Designing a nanobody against a Mesorhizobium transcriptional regulator

Target, possibly a single domain of the regulator: MATDIGSDVKPDKISLRPVIGLTEGLSKGDLEQITIEAIRTHRRLRDAADTRCEEWRQTLSTEALDTVGPARIAYVVAMIEMHAQQAALSTLLDLLGHVPSVPAD

Starting nanobody: QVQLVETGGGLVQPGGSLKLSCAASGSIFRFESMGWYRQAPGKQRELVATMIFGRPFISEDSVKGRFTISRDNAKNTVYLQMNSLKPEDTAVYYCNAGRDVNRGPNYWGQGTQVTVSS

Here is the predicted structure of the unmutated complex.
């Protein structure tokens, strides 16, 4: 079918076809472990983005008048990385059907 | 201090629509979950919809195809679009945000009243 223009405001969720294919046939227990690791990865990426944000904020308080520099770029890259990984995690959660408990550390 | 502020509540006729908004302020970190609960007089607070790691979860029995949740991560804001409202949707709607799912901490807004009546 030729693309319709698709839609506009439709989906509230993102599914990644390669993730679906790679996890096909895994047991619920194996899928759960993969999902737990993805949650841990997400938390590391979130913490990294928060650190870059704070570093960028510190340059704003000491900068002359430059508007964009390496600290802001590092923050943007960290945020892109975090959101891209969140899309994969969201697909794993959809496949698993629940949010697993993540053991401490 | 994290503060969650709900807006968009009000009085509406049956069949009408409202869009609720919840904005988080006073925090620089991202929440793993943001969503909505409601409490009608004399009833327990119940989950309506939440976004967890970007994944929507909507209570099927309560809001069956009428409510949609969305989130604007750039603004740390979550929305609840409520269509085809019925008198039984009358309640105080509370925003909830959780930093780490299943571990906390969790934050609650003060609530916004939604009243559906003729």
């Amino acid at each position: 079918m030729a693309t319709d223009i698709g839609s506009d405001v439709k989906p509230d969720k993102i599914s990644l076809r390669p993730v679906i294919g790679l996890t096909e046939g895994l047991s619920k227990g194996d899928l759960e472990q993969i999902t737990i690791e993805a949650i841990r990865t997400h938390r590391r990426l979130r913490d990294a983005a928060d650190t870059r944000c704070e570093e960028w904020r510190q340059t704003l308080s000491t900068e002359a008048l430059d508007t964009v520099g390496p600290a802001r770029i590092a923050y943007v890259v960290a945020m892109i990385e975090m959101h891209a990984q969140q899309a994969a995690l969201s697909t794993l959660l959809d496949l698993l059907g629940h949010v697993p408990s993540v053991p401490a550390d | 201090q994290v503060q969650l502020v709900e807006t968009g509540g009000g009085l509406v006729q049956p069949g009408g629509s409202l869009k609720l908004s919840c904005a988080a302020s006073g925090s620089i970190f991202r929440f793993e979950s943001m969503g909505w609960y409601r409490q009608a007089p004399g009833k327990q607070r119940e989950l309506v919809a939440t976004m967890i790691f970007g994944r929507p979860f909507i209570s099927e029995d309560s809001v069956k195809g009428r409510f949609t949740i969305s989130r604007d991560n750039a603004k740390n804001t979550v929305y609840l679009q409520m269509n085809s409202l019925k008198p039984e949707d009358t309640a105080v709607y509370y925003c909830n945000a959780g930093r780490d799912v299943n571990r906390g901490p969790n934050y609650w807004g003060q609530g916004t009243q939604v009243t559906v009546s003729s």

The site is mostly helical. At the start, the binder's Glu32 (CDR1) and Asp100 (CDR3) form salt bridges with target Arg43 and Arg46, while its Phe53 (CDR2) rests against target Ile39, His42, Leu89 and Leu93. Numbering runs sequentially along each chain, not by an antibody scheme. Every structure and binding outcome here is computed, not measured. Each round alters the parent sequence, meaning the best design so far.

Round 1. What does Ile52Leu in CDR2 do?

Prediction: It ranks worse. Either side chain touches target Val99, but the pose moves. Binder Glu32 trades its salt bridge with target Arg43 for a hydrogen bond to target His42, and binder Phe53 leaves target Ile39. These indirect losses may explain the drop.

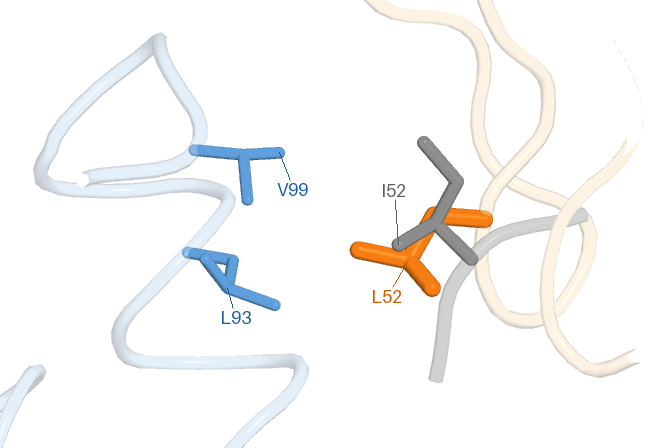
Ile52Leu near target Leu93 and Val99, with the old side chain gray, the new one orange and target residues blue. Here and below, any dashes link polar atoms that lie close in one sampled model; a bond that most other predictions lack is treated as absent in the text.

Round 2. How does Asn102Asp in CDR3 fare?

Prediction: Predicted binding is improved, and the change is kept. Asparagine only grazes a target loop. In a shifted pose, aspartate forms a salt bridge with target Arg43, touches target Ser101 and hydrogen bonds to the backbone of target Val102, as binder Arg103 now does too. Adding negative charge without extra bulk probably suits the neighboring target arginine.

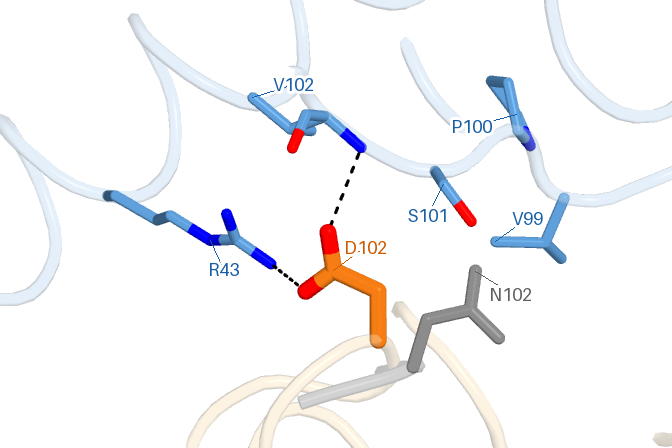
Asn102Asp with target Arg43, Ser101 and Val102.

Round 3. What follows from Arg30Lys/Phe57Met/Asp102Asn, spanning all three CDRs?

Prediction: The variant comes out behind in the prediction. As the binder moves, its Met57 reaches target Leu93, but its Lys30 loses the arginine's contacts with target Arg46, Met79 and Met82. Binder Asn102 makes hydrogen bonds but cannot keep the salt bridge to target Arg43. Either loss could matter.

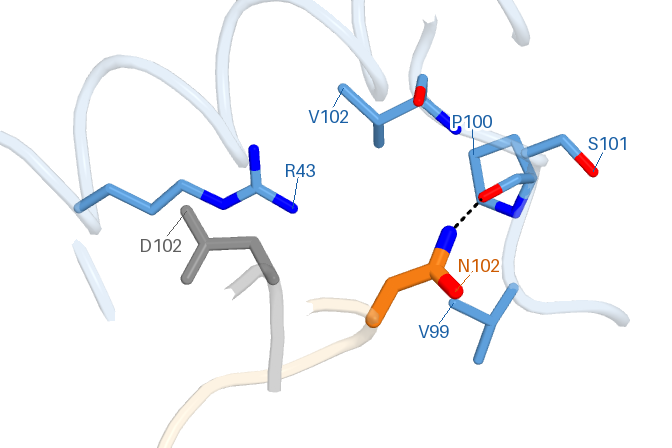
Asp102Asn with target Arg43, Val99 and Pro100, the old binder overlaid on the new pose.

Round 4. What is the effect of Asp100Glu in CDR3?

Prediction: This design is far less likely to bind, by the model. Aspartate pairs with both target Arg43 and Arg46, whereas the glutamate variant has no reliable pose. Since the charge is the same, the extra methylene group may spoil a tight geometric fit.

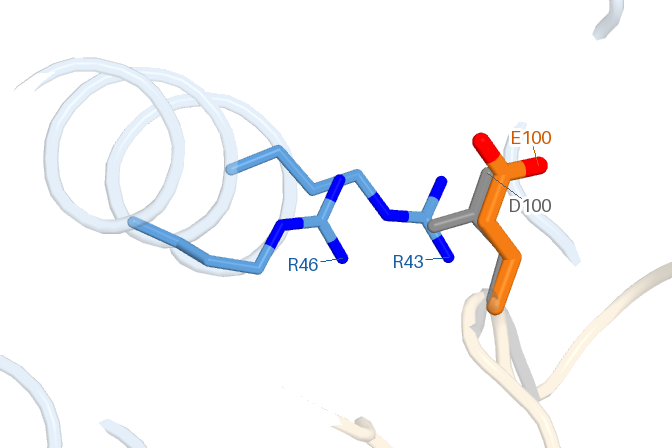
Asp100Glu overlaid on the parent's pose, with target Arg43 and Arg46.

Round 5. Where does Arg103Ile in CDR3 rank?

Prediction: It ranks worse than the parent sequence. The change removes a positive charge close to target Arg43, but also a hydrogen bond to the backbone of target Val102, and isoleucine finds no lasting contact. That bond may be worth more than relief from repulsion.

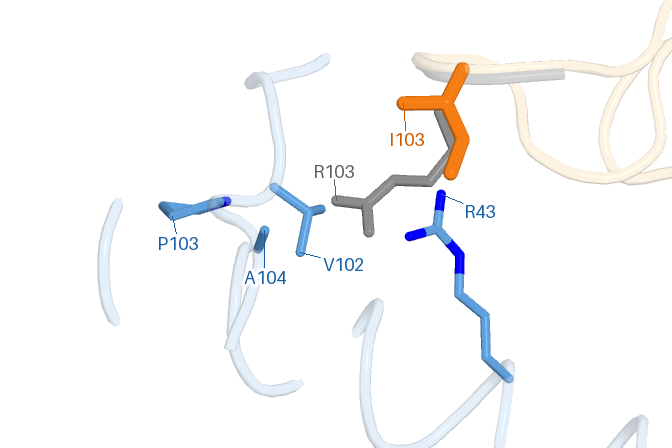
Arg103Ile with target Arg43 and Val102.

Round 6. What happens with Asp100Trp in CDR3?

Prediction: Predicted binding is greatly reduced. The binder can no longer be placed with confidence. A bulky, neutral ring cannot replace the salt bridges to target Arg43 and Arg46, which is a likely cause.

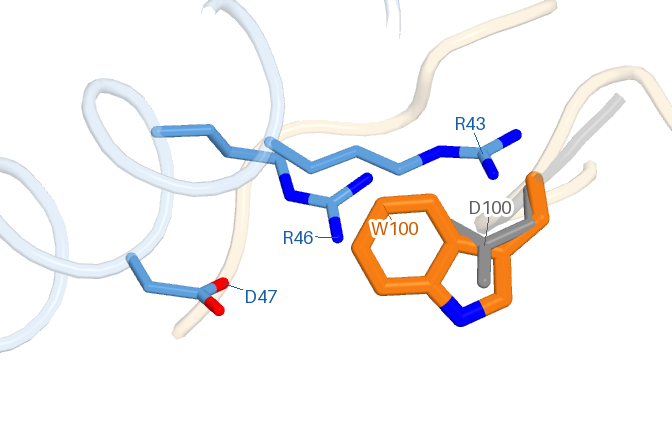
Asp100Trp overlaid on the parent's pose, with target Arg43, Arg46 and Asp47.

Round 7. How does Phe57Pro/Asp100Leu/Asp102Asn, in CDR2 and CDR3, compare?

Prediction: It ranks far worse, with no dependable pose. Binder Phe57 has little contact to lose, but the other changes strip away both CDR3 carboxylates that pair with target Arg43. That loss is a plausible reason, though proline could also distort CDR2.

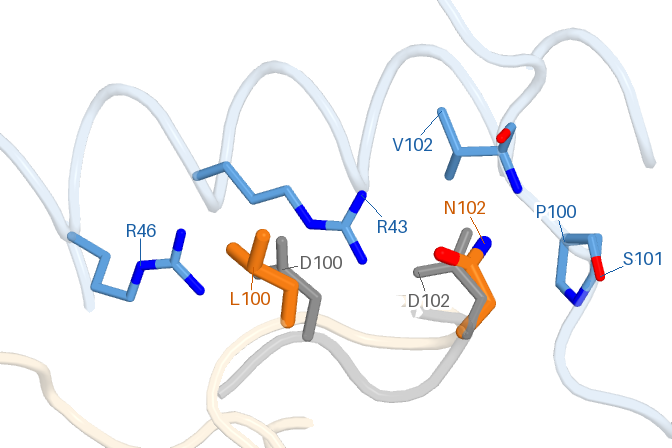
Asp100Leu and Asp102Asn overlaid on the parent's pose, with target Arg43, Arg46 and Val102.

Round 8. What does Arg30Tyr/Phe53Trp/Arg55Asp do in CDR1 and CDR2?

Prediction: The combination is predicted to be harmful. The pose shifts and binder Tyr30 holds none of the arginine's contacts. Binder Trp53 stays on the target leucines but exchanges target Ile39 for Gln86. Reversing the charge at binder position 55 replaces a salt bridge to target Asp94 with packing against target Lys13. The separate costs are unknown.

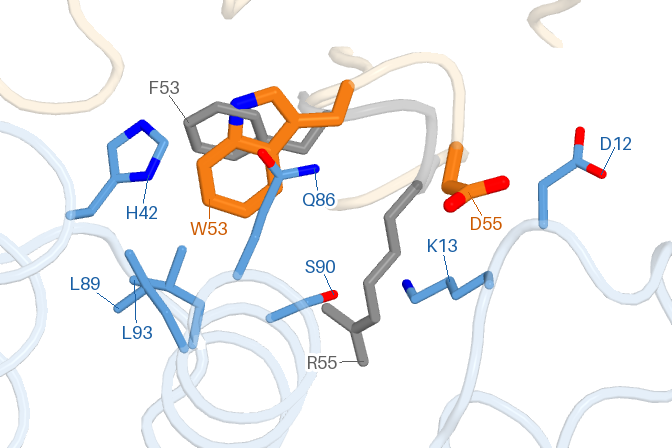
Phe53Trp and Arg55Asp with target Lys13, His42, Gln86, Leu89 and Leu93, the old binder overlaid on the new pose.

Round 9. What is the effect of Arg30Phe in CDR1?

Prediction: It comes out ahead in the prediction and joins the parent sequence. The ring keeps contact with target Arg46 and Met82, and meets target His42 and His83 in place of Met79. Next door, binder Phe29 gains packing against target Ala49, Tyr75 and Met79. A nonpolar ring probably suits a surface of methionine and arginine better than another positive charge does.

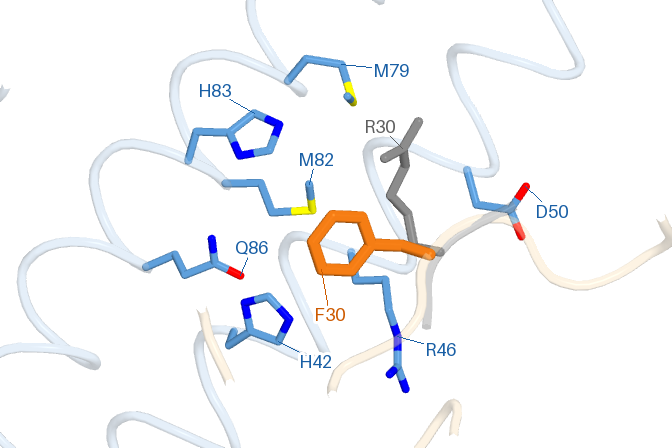
Arg30Phe with target His42, Arg46, Met79, Met82 and His83.

Round 10. How does Phe30Trp/Gly54Thr/Asp102Tyr, one change per CDR, fare?

Prediction: By the model, it is much less likely to bind. In an altered pose, binder Thr54 gains a hydrogen bond to target Ser90, but binder Trp30 loses target Arg46 and His83. Binder Tyr102 lies against target Val99 and Ser101, without the salt bridge to target Arg43. Weaker engagement of the two target arginines may outweigh the gains.

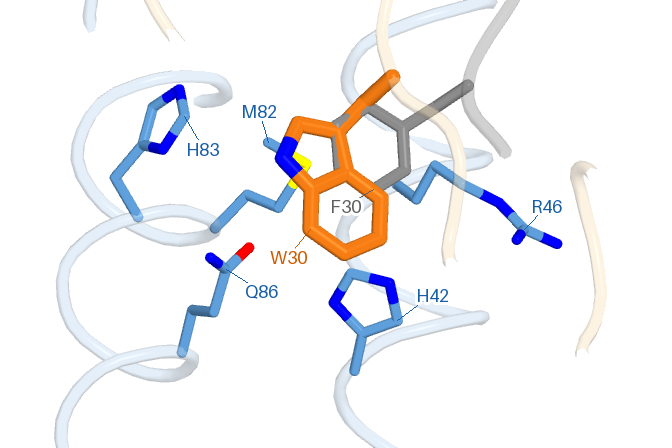
Phe30Trp with target His42, Arg46, Met82, His83 and Gln86.

Round 11. What follows from Phe53Asn in CDR2?

Prediction: Predicted binding is reduced. Phenylalanine covers target Ile39, His42, Leu89 and Leu93, whereas asparagine merely brushes the patch. It seems too small and polar for this largely hydrophobic surface.

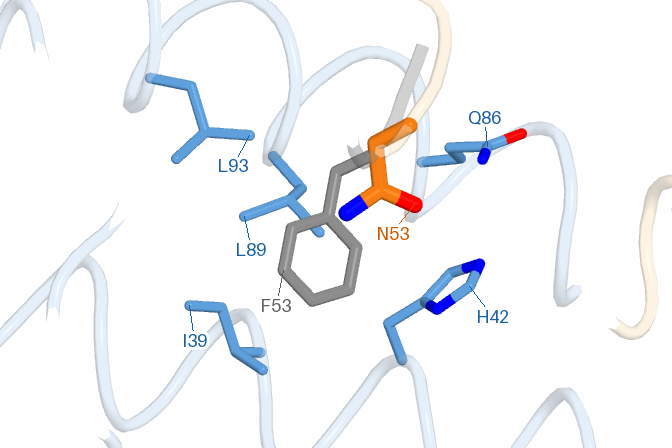
Phe53Asn with target Ile39, His42, Leu89 and Leu93.

Round 12. Where does Phe29Asp in CDR1 rank?

Prediction: It ranks worse. The ring's packing against target Ala49, Asp50, Cys53, Tyr75 and Met79 disappears. Aspartate gains a salt bridge to target Arg57 but sits near the like charge of target Asp50, apparently a poor exchange.

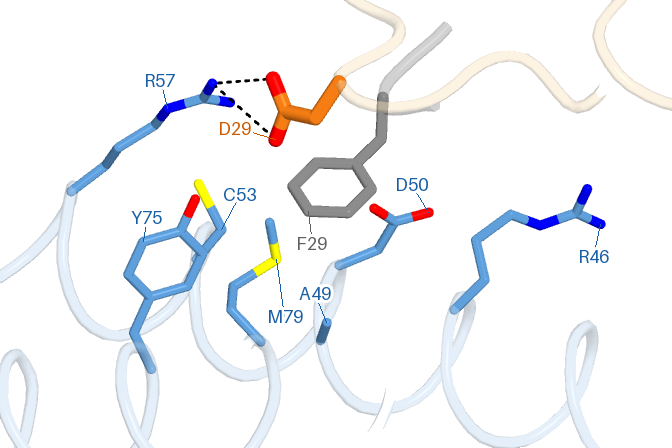
Phe29Asp with target Ala49, Asp50, Cys53, Arg57, Tyr75 and Met79.

Round 13. What happens with Phe30Tyr in CDR1?

Prediction: The change is predicted to be very harmful. Where phenylalanine nestles against target His42, Arg46, Met82 and His83, tyrosine only skims target Arg46 and Asp50. Binder Phe29 also leaves target Ala49, Asp50 and Cys53. The added hydroxyl may lack room or a hydrogen bond partner where the ring would sit.

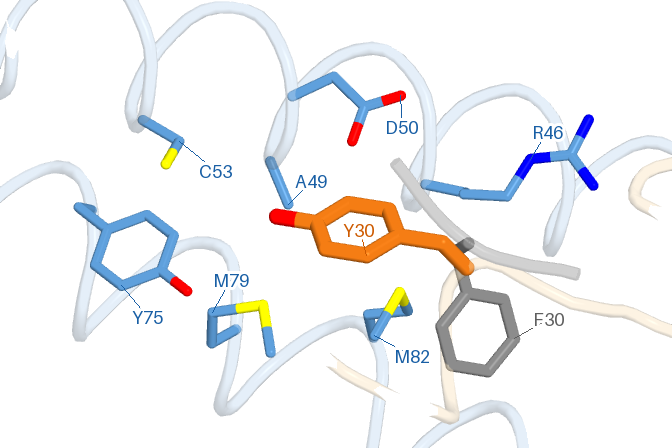
Phe30Tyr with target Arg46, Asp50, Met79 and Met82.

Round 14. How does Phe30Gln/Glu32Ala/Phe53His, in CDR1 and CDR2, compare?

Prediction: It falls far behind in the prediction, and no trustworthy pose emerges. Two well-packed rings give way to polar side chains, and alanine cannot form glutamate's salt bridges to target Arg43 and Arg46. All three losses may contribute.

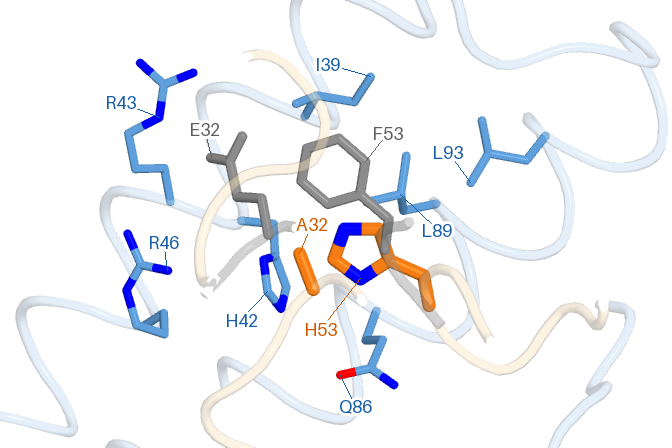
Phe53His and Glu32Ala with target His42, Arg43, Arg46, Leu89 and Leu93.

Round 15. What does Phe29Glu/Ile52Leu/Phe57Ile do in CDR1 and CDR2?

Prediction: The trio is predicted to be helpful and is carried forward. The pose shifts. Binder Glu29 gives up most of the ring's packing, keeping target Met79 and adding a hydrogen bond to target His83. Binder Phe30 leaves the target histidines to take over target Ala49, Asp50 and Cys53. Binder Leu52 still touches target Val99, and binder position 57 has no stable contact either way. The CDR1 rearrangement may explain the gain, but no single change can be credited, and Ile52Leu alone ranks worse in an earlier parent.

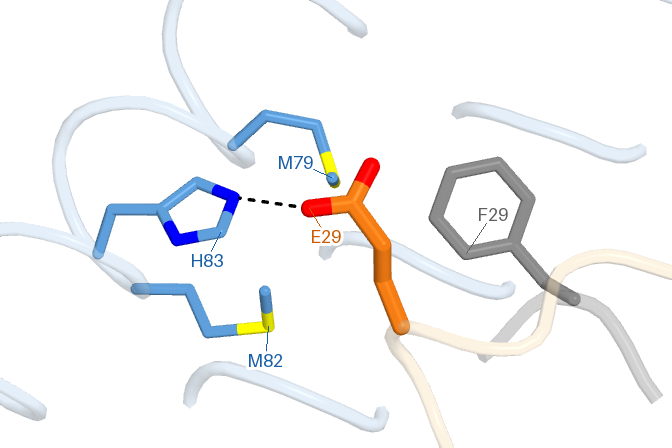
Phe29Glu with target Met79, Met82 and His83, the old binder overlaid on the new pose.

Round 16. What is the effect of Phe30Val/Gly54Trp/Arg99Glu, across the three CDRs?

Prediction: Predicted binding is sharply reduced. In a shifted pose, binder Trp54 gains packing against target His42 and Gln86, but binder Val30 retains only target Arg46 and Met82. Binder Glu99 pairs with target Arg46, yet faces like charges at target Asp47 and Asp50, the arginine's former salt bridge partners. Lost packing and new repulsion are both plausible causes.

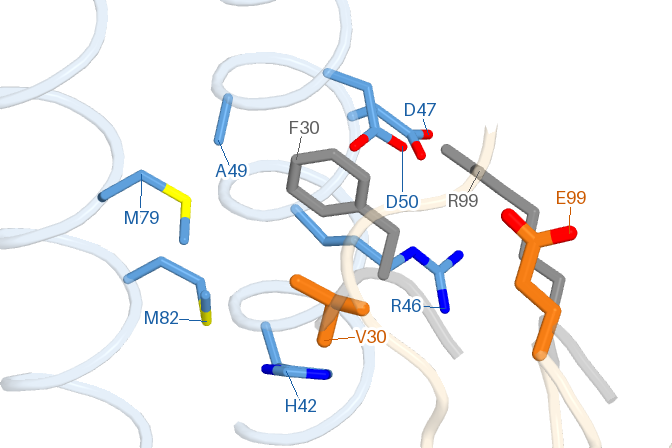
Phe30Val and Arg99Glu with target Arg46, Asp47, Asp50 and Met82.

The best design comes from round 15. It carries Phe29Glu/Arg30Phe/Ile52Leu/Phe57Ile/Asn102Asp, ranks far better than the start and has a confidently predicted interface.

Its sequence: QVQLVETGGGLVQPGGSLKLSCAASGSIEFFESMGWYRQAPGKQRELVATMLFGRPIISEDSVKGRFTISRDNAKNTVYLQMNSLKPEDTAVYYCNAGRDVDRGPNYWGQGTQVTVSS

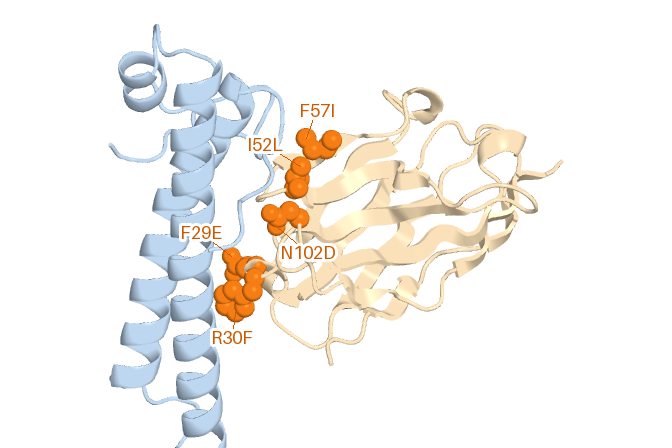
The final complex, with the target pale blue, the binder pale orange and side chains that differ from the start as orange spheres.

Against this target, the predictions favor acidic side chains around target Arg43 and Arg46, supplied by binder Glu32, Asp100 and Asp102. At binder position 100, even glutamate is a poor substitute. They also favor two phenylalanines: binder Phe30 against target Arg46, Met79 and Met82, and binder Phe53 against target Ile39, Leu89 and Leu93. Binder Arg55 and Arg99 complement target Asp94 and Asp47/Asp50, respectively, while binder Arg103 holds the target loop's backbone. Glutamate at binder position 29 has support only alongside its companion changes.

The predictions disfavor replacing binder Asp100, adding a hydroxyl to binder Phe30 or making binder position 53 small and polar. They also caution against removing a binder arginine merely because a like charge is nearby, since its other contacts may count for more.